# A nanobody against a Planctomycetota glycosyltransferase

The target was a glycosyltransferase from Planctomycetota.

Target sequence: MNTEMSTHGHNCVLLFARSPTRGQVKTRLAAEIGEESAAGLYKCFVEDSVSLIESLDAERKVCYHPAEAKSEFSGWLGEQHRYAPQQGDNLGERLKNAFSDAFGKGFAKVAAIGSDSPDLPVEFLQQAFGELASHDTVIGPSSDGGYYLIGFSRSSFLPDAFDNIAWGSDAVFEQTVCMLRQHGLTVRLLPLWHDIDTAADLKSLLLRTKNTPFEKSKTYLCLKSDGLWSALNV

Starting nanobody, numbered sequentially along the chain: QVQLQESGGGLVQAGGSLRLSCKASGITVRDSIMTWYRQAPGKERELVALITYSGFAVTVDSVKGRFTISRDNVQNTVYLEMNNLKPEDTAVYYCNAYDKRTTLEYWGQGTQVTVSS

Backbone model:
Amino acid sequence: MNTEMSTHGHNCVLLFARSPTRGQVKTRLAAEIGEESAAGLYKCFVEDSVSLIESLDAERKVCYHPAEAKSEFSGWLGEQHRYAPQQGDNLGERLKNAFSDAFGKGFAKVAAIGSDSPDLPVEFLQQAFGELASHDTVIGPSSDGGYYLIGFSRSSFLPDAFDNIAWGSDAVFEQTVCMLRQHGLTVRLLPLWHDIDTAADLKSLLLRTKNTPFEKSKTYLCLKSDGLWSALNV
Amino acid sequence: QVQLQESGGGLVQAGGSLRLSCKASGITVRDSIMTWYRQAPGKERELVALITYSGFAVTVDSVKGRFTISRDNVQNTVYLEMNNLKPEDTAVYYCNAYDKRTTLEYWGQGTQVTVSS
């Protein structure tokens, strides 16, 4: 029996991540804390996101960017994960292609997450796959006006959900929900959550994760050990 | 001090209507994502409706067509209009605000809605 066939009908989570290159990641944060510190912190975000999806009872794929970075990602995050390059000229095309590939491999439910919410509760991912048993789509709204999670069942996958989206704007969630509902798809909403894009977001992260297991995360330890703590005036 | 004060809950017969209010102080609802959650006994808290910074309002499918979220920027208040209520709508309803300026989340105390058959 083919090993790929053993995953048929199972859940798949897609983690979208970028190579943590100075000046190319977390640029708003970098303007406040420096490019080296922002890139190092983003690296911790990705590591914590990988730990999150490792704890999930689902197949996982790290969707990395740029396309030539496979060796970097597998050396960094481990050889045990599935890796695929993000393909497409924009985020919408990259999402569309990643979902299409996962469904083409026979997964029944697929959810994509970014790497900007290091404290995302695993319960939200579990809820997403649970909801896809009885709903066409699931979306997790982000406080910046985007989403931290979008998921589809195979029978309901709508590639058009990623077309004509003003990526990087506060209209992303609205435009996406409108498209899904225009096509008659049911939409389950997860709780509002928060991407970390600025120093203010980092302060809020520290406040909301005080006295929680997140204090053992790579992100928390990075903030503490790199002197970023004092730079945030906390 | 930021406070969210919910009101308008109570006991209502199935098929009836209620209007929940959430009056905010210390933050501005126009600059916040405002969300209604509910929690039935023994169940997880679930999102019911949200309204974004631009005023885009969305409700979950289970209450679509029956519930409407709106806001009044002058009175600094968010509403949940609840029509054609069903016993399964029985829950404590919570107002939540994510304030863009503070980047913090705030919760109200909750208001009980009980729908009798």
């Amino acid at each position: 029996m083919n090993t790929e066939m053993s995953t048929h009908g199972h859940n798949c989570v897609l983690l979208f991540a970028r190579s943590p290159t100075r000046g190319q990641v977390k640029t708003r944060l970098a303007a406040e804390i420096g490019e080296e510190s922002a890139a190092g912190l983003y690296k911790c975000f990705v590591e914590d996101s990988v730990s999150l999806i490792e704890s999930l009872d689902a197949e996982r794929k790290v969707c990395y960017h740029p396309a030539e970075a496979k060796s970097e990602f597998s050396g960094w995050l481990g050889e045990q994960h599935r890796y695929a390059p993000q393909q497409g000229d924009n985020l919408g095309e990259r999402l569309k292609n990643a979902f299409s590939d996962a469904f083409g491999k026979g997964f029944a439910k697929v959810a994509a997450i970014g790497s900007d919410s290091p404290d995302l509760p695993v319960e939200f991912l579990q809820q997403a796959f649970g909801e896809l048993a009885s709903h066409d789509t699931v979306i997790g709204p982000s406080s910046d006006g985007g989403y931290y999670l979008i998921g589809f069942s195979r029978s309901s996958f709508l590639p058009d959900a990623f077309d004509n989206i003003a990526w990087g704007s506060d209209a992303v969630f609205e435009q996406t929900v409108c498209m899904l509902r225009q096509h008659g798809l049911t939409v389950r909403l997860l709780p509002l959550w928060h991407d970390i894009d600025t120093a203010a977001d980092l302060k809020s992260l520290l406040l909301r994760t005080k006295n929680t297991p997140f204090e053992k995360s790579k992100t928390y330890l990075c903030l503490k050990s790199d002197g970023l703590w004092s730079a945030l005036n906390v | 001090q930021v406070q969210l004060q919910e009101s308008g809950g109570g006991l209502v017969q199935a098929g009836g209507s209620l209007r929940l209010s959430c009056k905010a102080s210390g933050i501005t609802v126009r600059d916040s994502i405002m969300t209604w959650y509910r929690q039935a006994p023994g169940k997880e808290r679930e999102l019911v409706a949200l309204i974004t910074y631009s005023g885009f309002a969305v409700t979950v499918d289970s209450v679509k067509g029956r519930f409407t979220i709106s806001r009044d920027n002058v009175q600094n208040t968010v509403y949940l209009e609840m029509n054609n209520l069903k016993p399964e709508d029985t829950a404590v309803y919570y107002c939540n605000a994510y304030d863009k300026r503070t980047t913090l989340e705030y919760w109200g105390q909750g208001t009980q809605v009980t729908v009798s058959s």

All structures and binding effects described here were computed, not measured.

## CDR3 and CDR2 against the target's helices

The first candidate combined T103R and L104F in CDR3, and its predicted affinity was higher than that of the starting design. T103 had hydrogen-bonded to the target's S204 and A200 backbone. Arginine kept a backbone hydrogen bond to target S204, lay against target A200 and D201, and formed a salt bridge with the latter, although it also came near the positive charge of target R28. Next door, the larger F104 reached target L207 as well as S204, which leucine had already touched. Neither edit could be credited alone, and both were carried forward in the current lead.

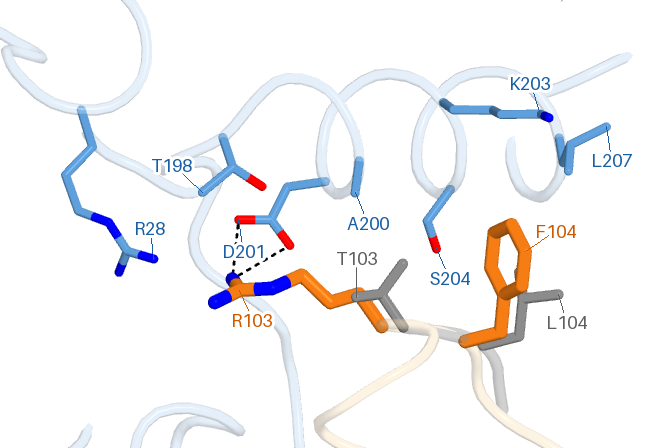
T103R and L104F near target R28, A200, D201, S204 and L207, with old side chains in gray, new ones in orange and target residues in blue. Each close-up shows one of several predicted models, with close polar atoms joined by dashes; a bond that most other predictions lack is treated as absent in the text.

S54Y, in CDR2, was predicted to destabilize the complex severely. Serine had made a hydrogen bond to target E174, whereas tyrosine rested against target D170 and bonded to its backbone. A bulky ring may have been hard to accommodate where a small polar group had fitted, though the contacts did not explain the size of the loss. S54 stayed.

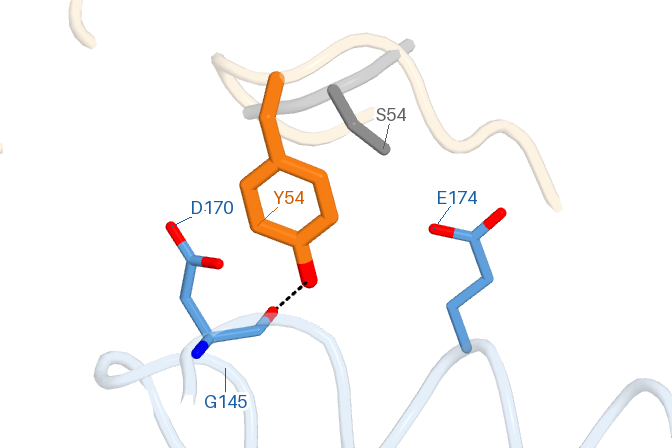
S54Y beside target G145, D170 and E174.

With V58A, also in CDR2, predicted affinity was lower than for the current lead. Valine had packed against the target's hydrophobic F173 and L189, while alanine only grazed target R181 and L189. Other binder residues lost contacts too: Y37 with target P191, T59 with target R181, and V60 with target L189. Valine's branched side chain probably helped seat this whole face of the nanobody, and it was retained.

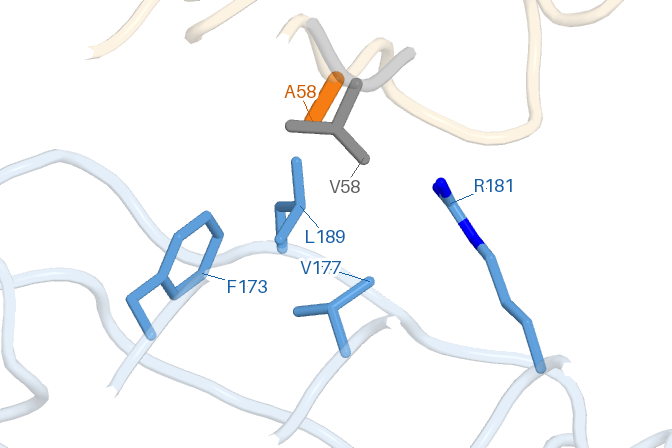
V58A among target F173, V177, R181 and L189.

Back in CDR3, R103Q was predicted to impair binding. Glutamine still touched target A200, but lost the packing and salt bridge with target D201 and the backbone hydrogen bond to target S204. Removing the charge near target R28 evidently did not compensate, nor did a contact gained between binder L50 and target F173. This candidate alone could not show which loss mattered, and it was set aside.

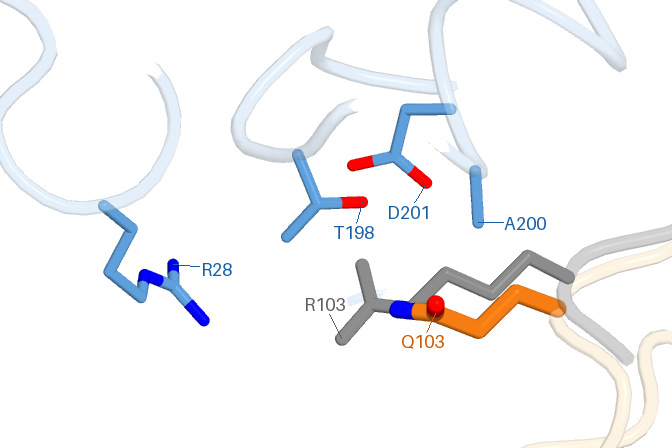
R103Q near target R28, T198, A200 and D201.

## CDR2 and the surface around target F173 and L189

The CDR2 edit T59Q left predicted affinity about the same. Both threonine and glutamine hydrogen-bonded to target R181 through their backbone. Such a bond can survive a change of side chain, which plausibly explained the tolerance. The current lead kept T59.

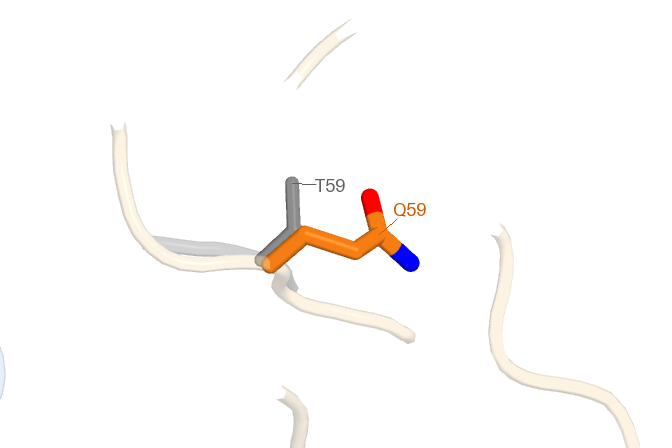
T59Q, with no target residue close enough to be drawn.

L50M, in the same CDR, was predicted neither to improve nor to impair binding appreciably. Leucine had touched target P141, and the longer, more flexible methionine reached target F173 as well. Exchanging one hydrophobic side chain for another thus added a contact without a clear benefit, and L50 remained.

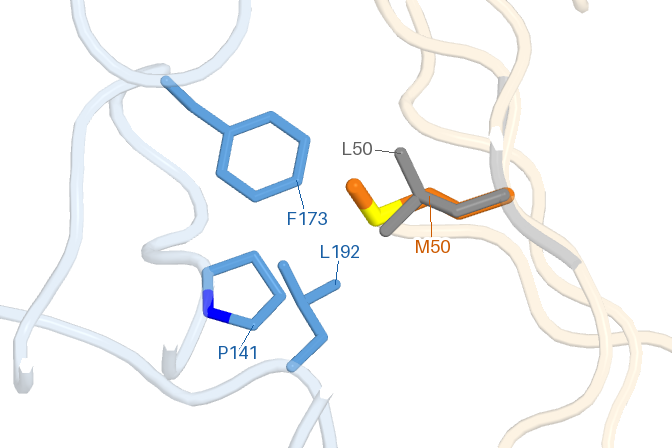
L50M beside target P141, F173 and L192.

The next candidate carried F56W in CDR2 and was predicted to stabilize the complex. In the current lead, phenylalanine had lain against E174, V177 and C178 on a target helix. Tryptophan kept those neighbors and also covered target F173, so its broader ring system probably buried more of this largely nonpolar surface. The hydrogen bond from binder S54 to target E174 disappeared, suggesting that its loss alone had not accounted for the S54Y result. W56 became part of the current lead.

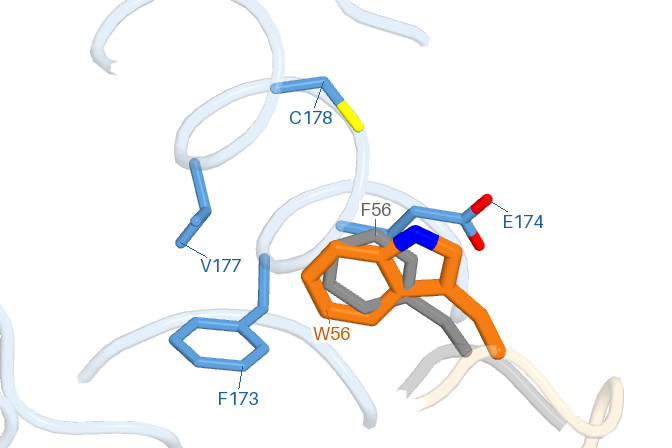
F56W against target F173, E174, V177 and C178.

Predicted affinity was much lower with V58N. Asparagine is close to valine in size but polar, and it replaced the packing against target L189 with a hydrogen bond to target R181. Binder L50 also gained a contact with target F173. An amide gives up favorable interactions with water on entering an interface, and the new bond probably repaid neither that cost nor the lost hydrophobic contact. The edit was dropped.

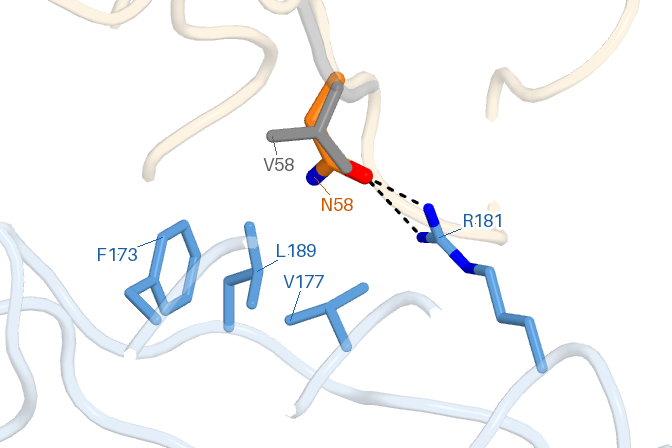
V58N with target F173, V177, R181 and L189.

V58T in CDR2 and T102S in CDR3 were together predicted to destabilize the complex. Threonine has valine's shape with a hydroxyl in place of a methyl, and like asparagine it traded target L189 for a hydrogen bond to target R181. Position 102 only brushed target A200 before and after.

Binder S54 regained its bond to target E174, but the framework lost the salt bridge from E46 to target R188, along with the links from D61 to target R181 and the target's V187 backbone. The contacts made position 58 the likelier cause, although the edits were not separated. Neither was kept.

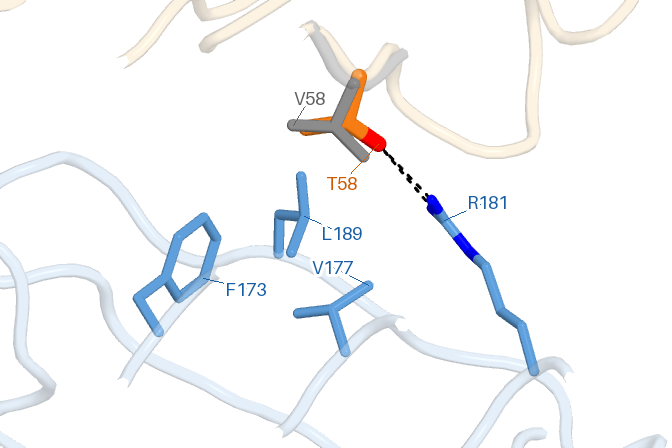
V58T near target F173, V177, R181 and L189.

## Along the target's stretch from V187 to H194

A candidate pairing L50F in CDR2 with E105Q in CDR3 was predicted to impair binding greatly. Beforehand, L50 had touched target P141 and E105 had touched target H194. Afterward, the nanobody could not be placed reliably on the target, so there were no new contacts to interpret. A rigid ring might have crowded a site that accepted leucine and methionine, but an effect of E105Q could not be excluded. The current lead was unchanged.

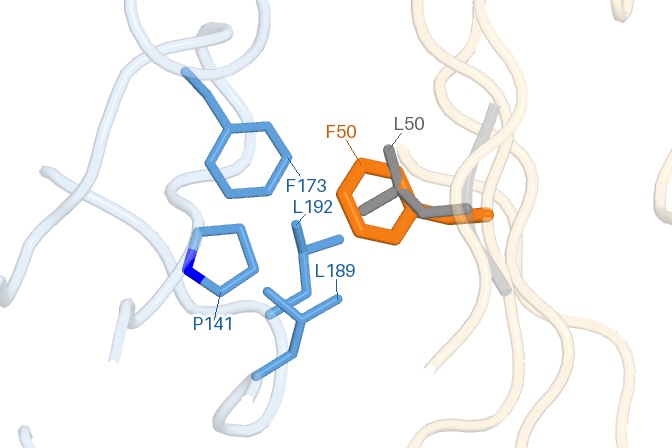
L50F with target P141, F173, L189 and L192.

E105M, made on its own, gave a higher predicted affinity. Where glutamate had met only target H194, methionine lay along target L192, W193 and H194. The glutamate had formed no salt bridge with the target, and a flexible, uncharged side chain probably suited these aliphatic and aromatic loop residues better. This candidate became the current lead.

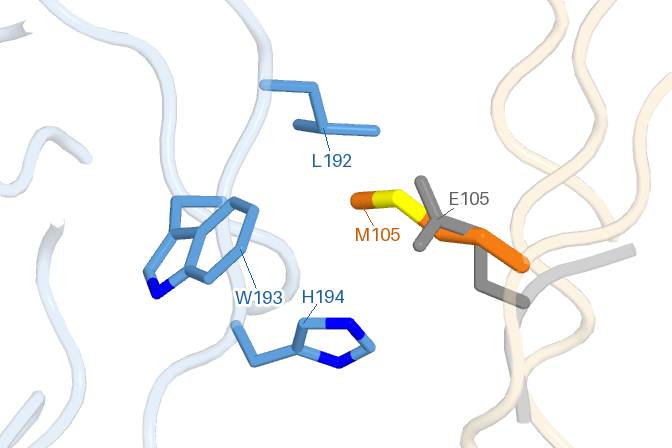
E105M beside target L192, W193 and H194.

In CDR2, V58Y was predicted to impair binding. Tyrosine kept valine's contact with target L189, added packing against target V177 and R181, and hydrogen-bonded to that arginine and the target's V187 backbone. Elsewhere, however, binder L50, V60 and D61 lost their packing against target P141, L189 and T186, respectively, and binder K64 came into contact with the like-charged target R181. The large ring seemed to gain its own contacts at the expense of the surrounding fit. Valine stayed.

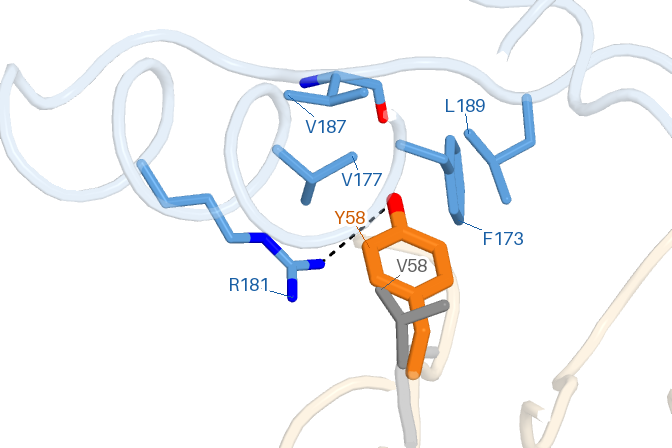
V58Y among target F173, V177, R181, V187 and L189.

For W56L in CDR2 combined with Y98K in CDR3, predicted affinity was far lower. Leucine still touched target F173, E174 and V177, but no longer reached C178. Y98 had packed against target S143 and H194, whereas lysine formed a salt bridge with target D170.

The whole nanobody shifted. Its T52 gained contacts with target F173 and E174, and its Y53 bonded to target D170. Meanwhile, binder I33 and Y37 lost their packing against target L192 and P191, and binder E46 lost its salt bridge to target R188. Either aromatic residue, or both, may have helped hold the original orientation. Both were retained.

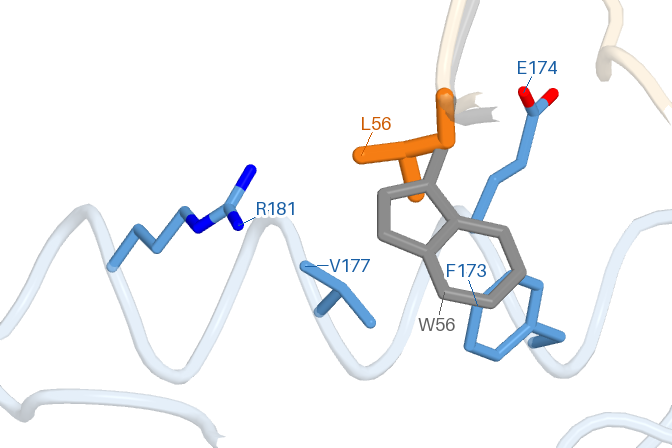
W56L near target F173, E174, V177 and R181, with the old binder laid onto the new pose.

## CDR3 at the helix bearing target S204

F104S had little effect on predicted affinity. Phenylalanine's packing against target S204 and L207 gave way to a hydrogen bond from serine to target S204. The two kinds of contact may have been of similar value, or this position may have contributed little. The current lead kept F104.

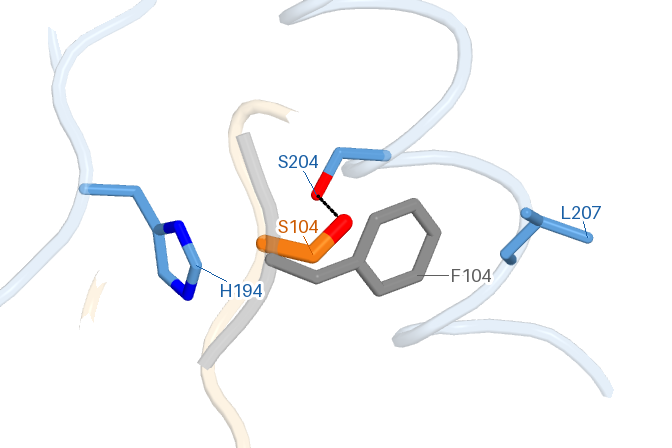
F104S beside target H194, S204 and L207.

With R103A, the complex was predicted to be about as stable as before. Alanine lost the salt bridge to target D201 and the contact with target A200, but also removed the charge near target R28. It still touched target D201 and kept the backbone hydrogen bond to target S204. Glutamine had lost both of these and fared worse, which suggested that they mattered more than the salt bridge. R103 remained.

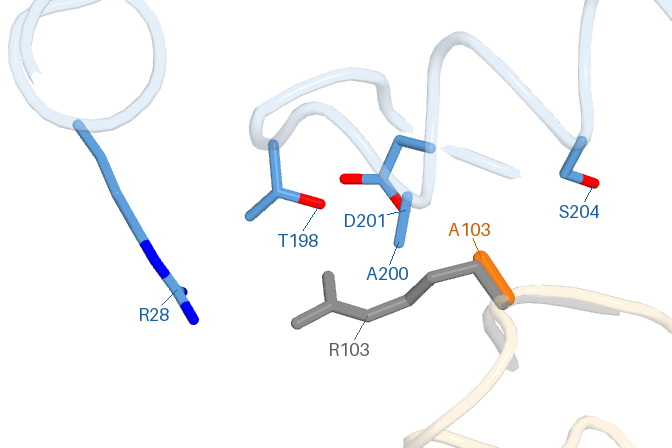
R103A near target R28, T198, A200, D201 and S204.

## The interface as a whole

The best design carried T103R, L104F, F56W and E105M. Its predicted affinity was much higher than that of the starting nanobody, and its interface was modelled with confidence.

Final sequence: QVQLQESGGGLVQAGGSLRLSCKASGITVRDSIMTWYRQAPGKERELVALITYSGWAVTVDSVKGRFTISRDNVQNTVYLEMNNLKPEDTAVYYCNAYDKRTRFMYWGQGTQVTVSS

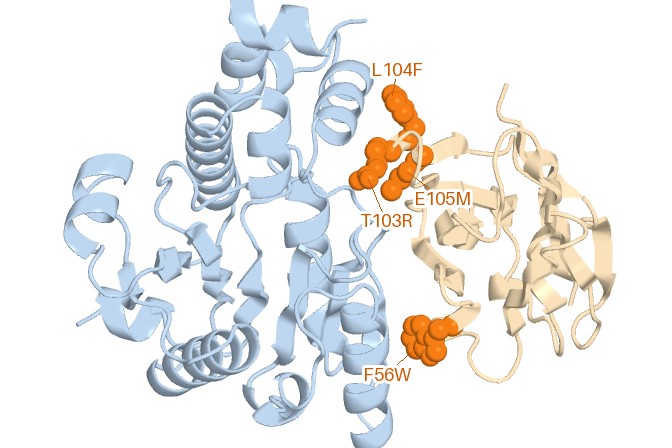
The final complex, with the target in pale blue, the binder in pale orange and the side chains that differ from the start as orange spheres.

The predictions favored hydrophobic side chains matched to their sites: a broad aromatic at binder position 56 against the target's F173 to C178 helix, a compact valine at 58 against target L189, and methionine at 105 along target L192 to H194. Around them, the best design preserved the packing of binder I33, Y37, L47, V60 and Y98, plus salt bridges from binder E46 and D61 to target R188 and R181, although none of these binder residues was edited alone.

Other binder positions were more forgiving, with methionine tolerated at 50, glutamine at 59 and serine at 104. At 103, arginine or alanine served, each staying in contact with target D201 and S204.

The predictions argued against shrinking, enlarging or adding polarity to binder V58, and against tyrosine at 54 or glutamine at 103. They also disfavored the pairs L50F with E105Q and W56L with Y98K. Overall, they favored extending nonpolar contact while preserving the neighboring fit over gaining a hydrogen bond or salt bridge at its expense.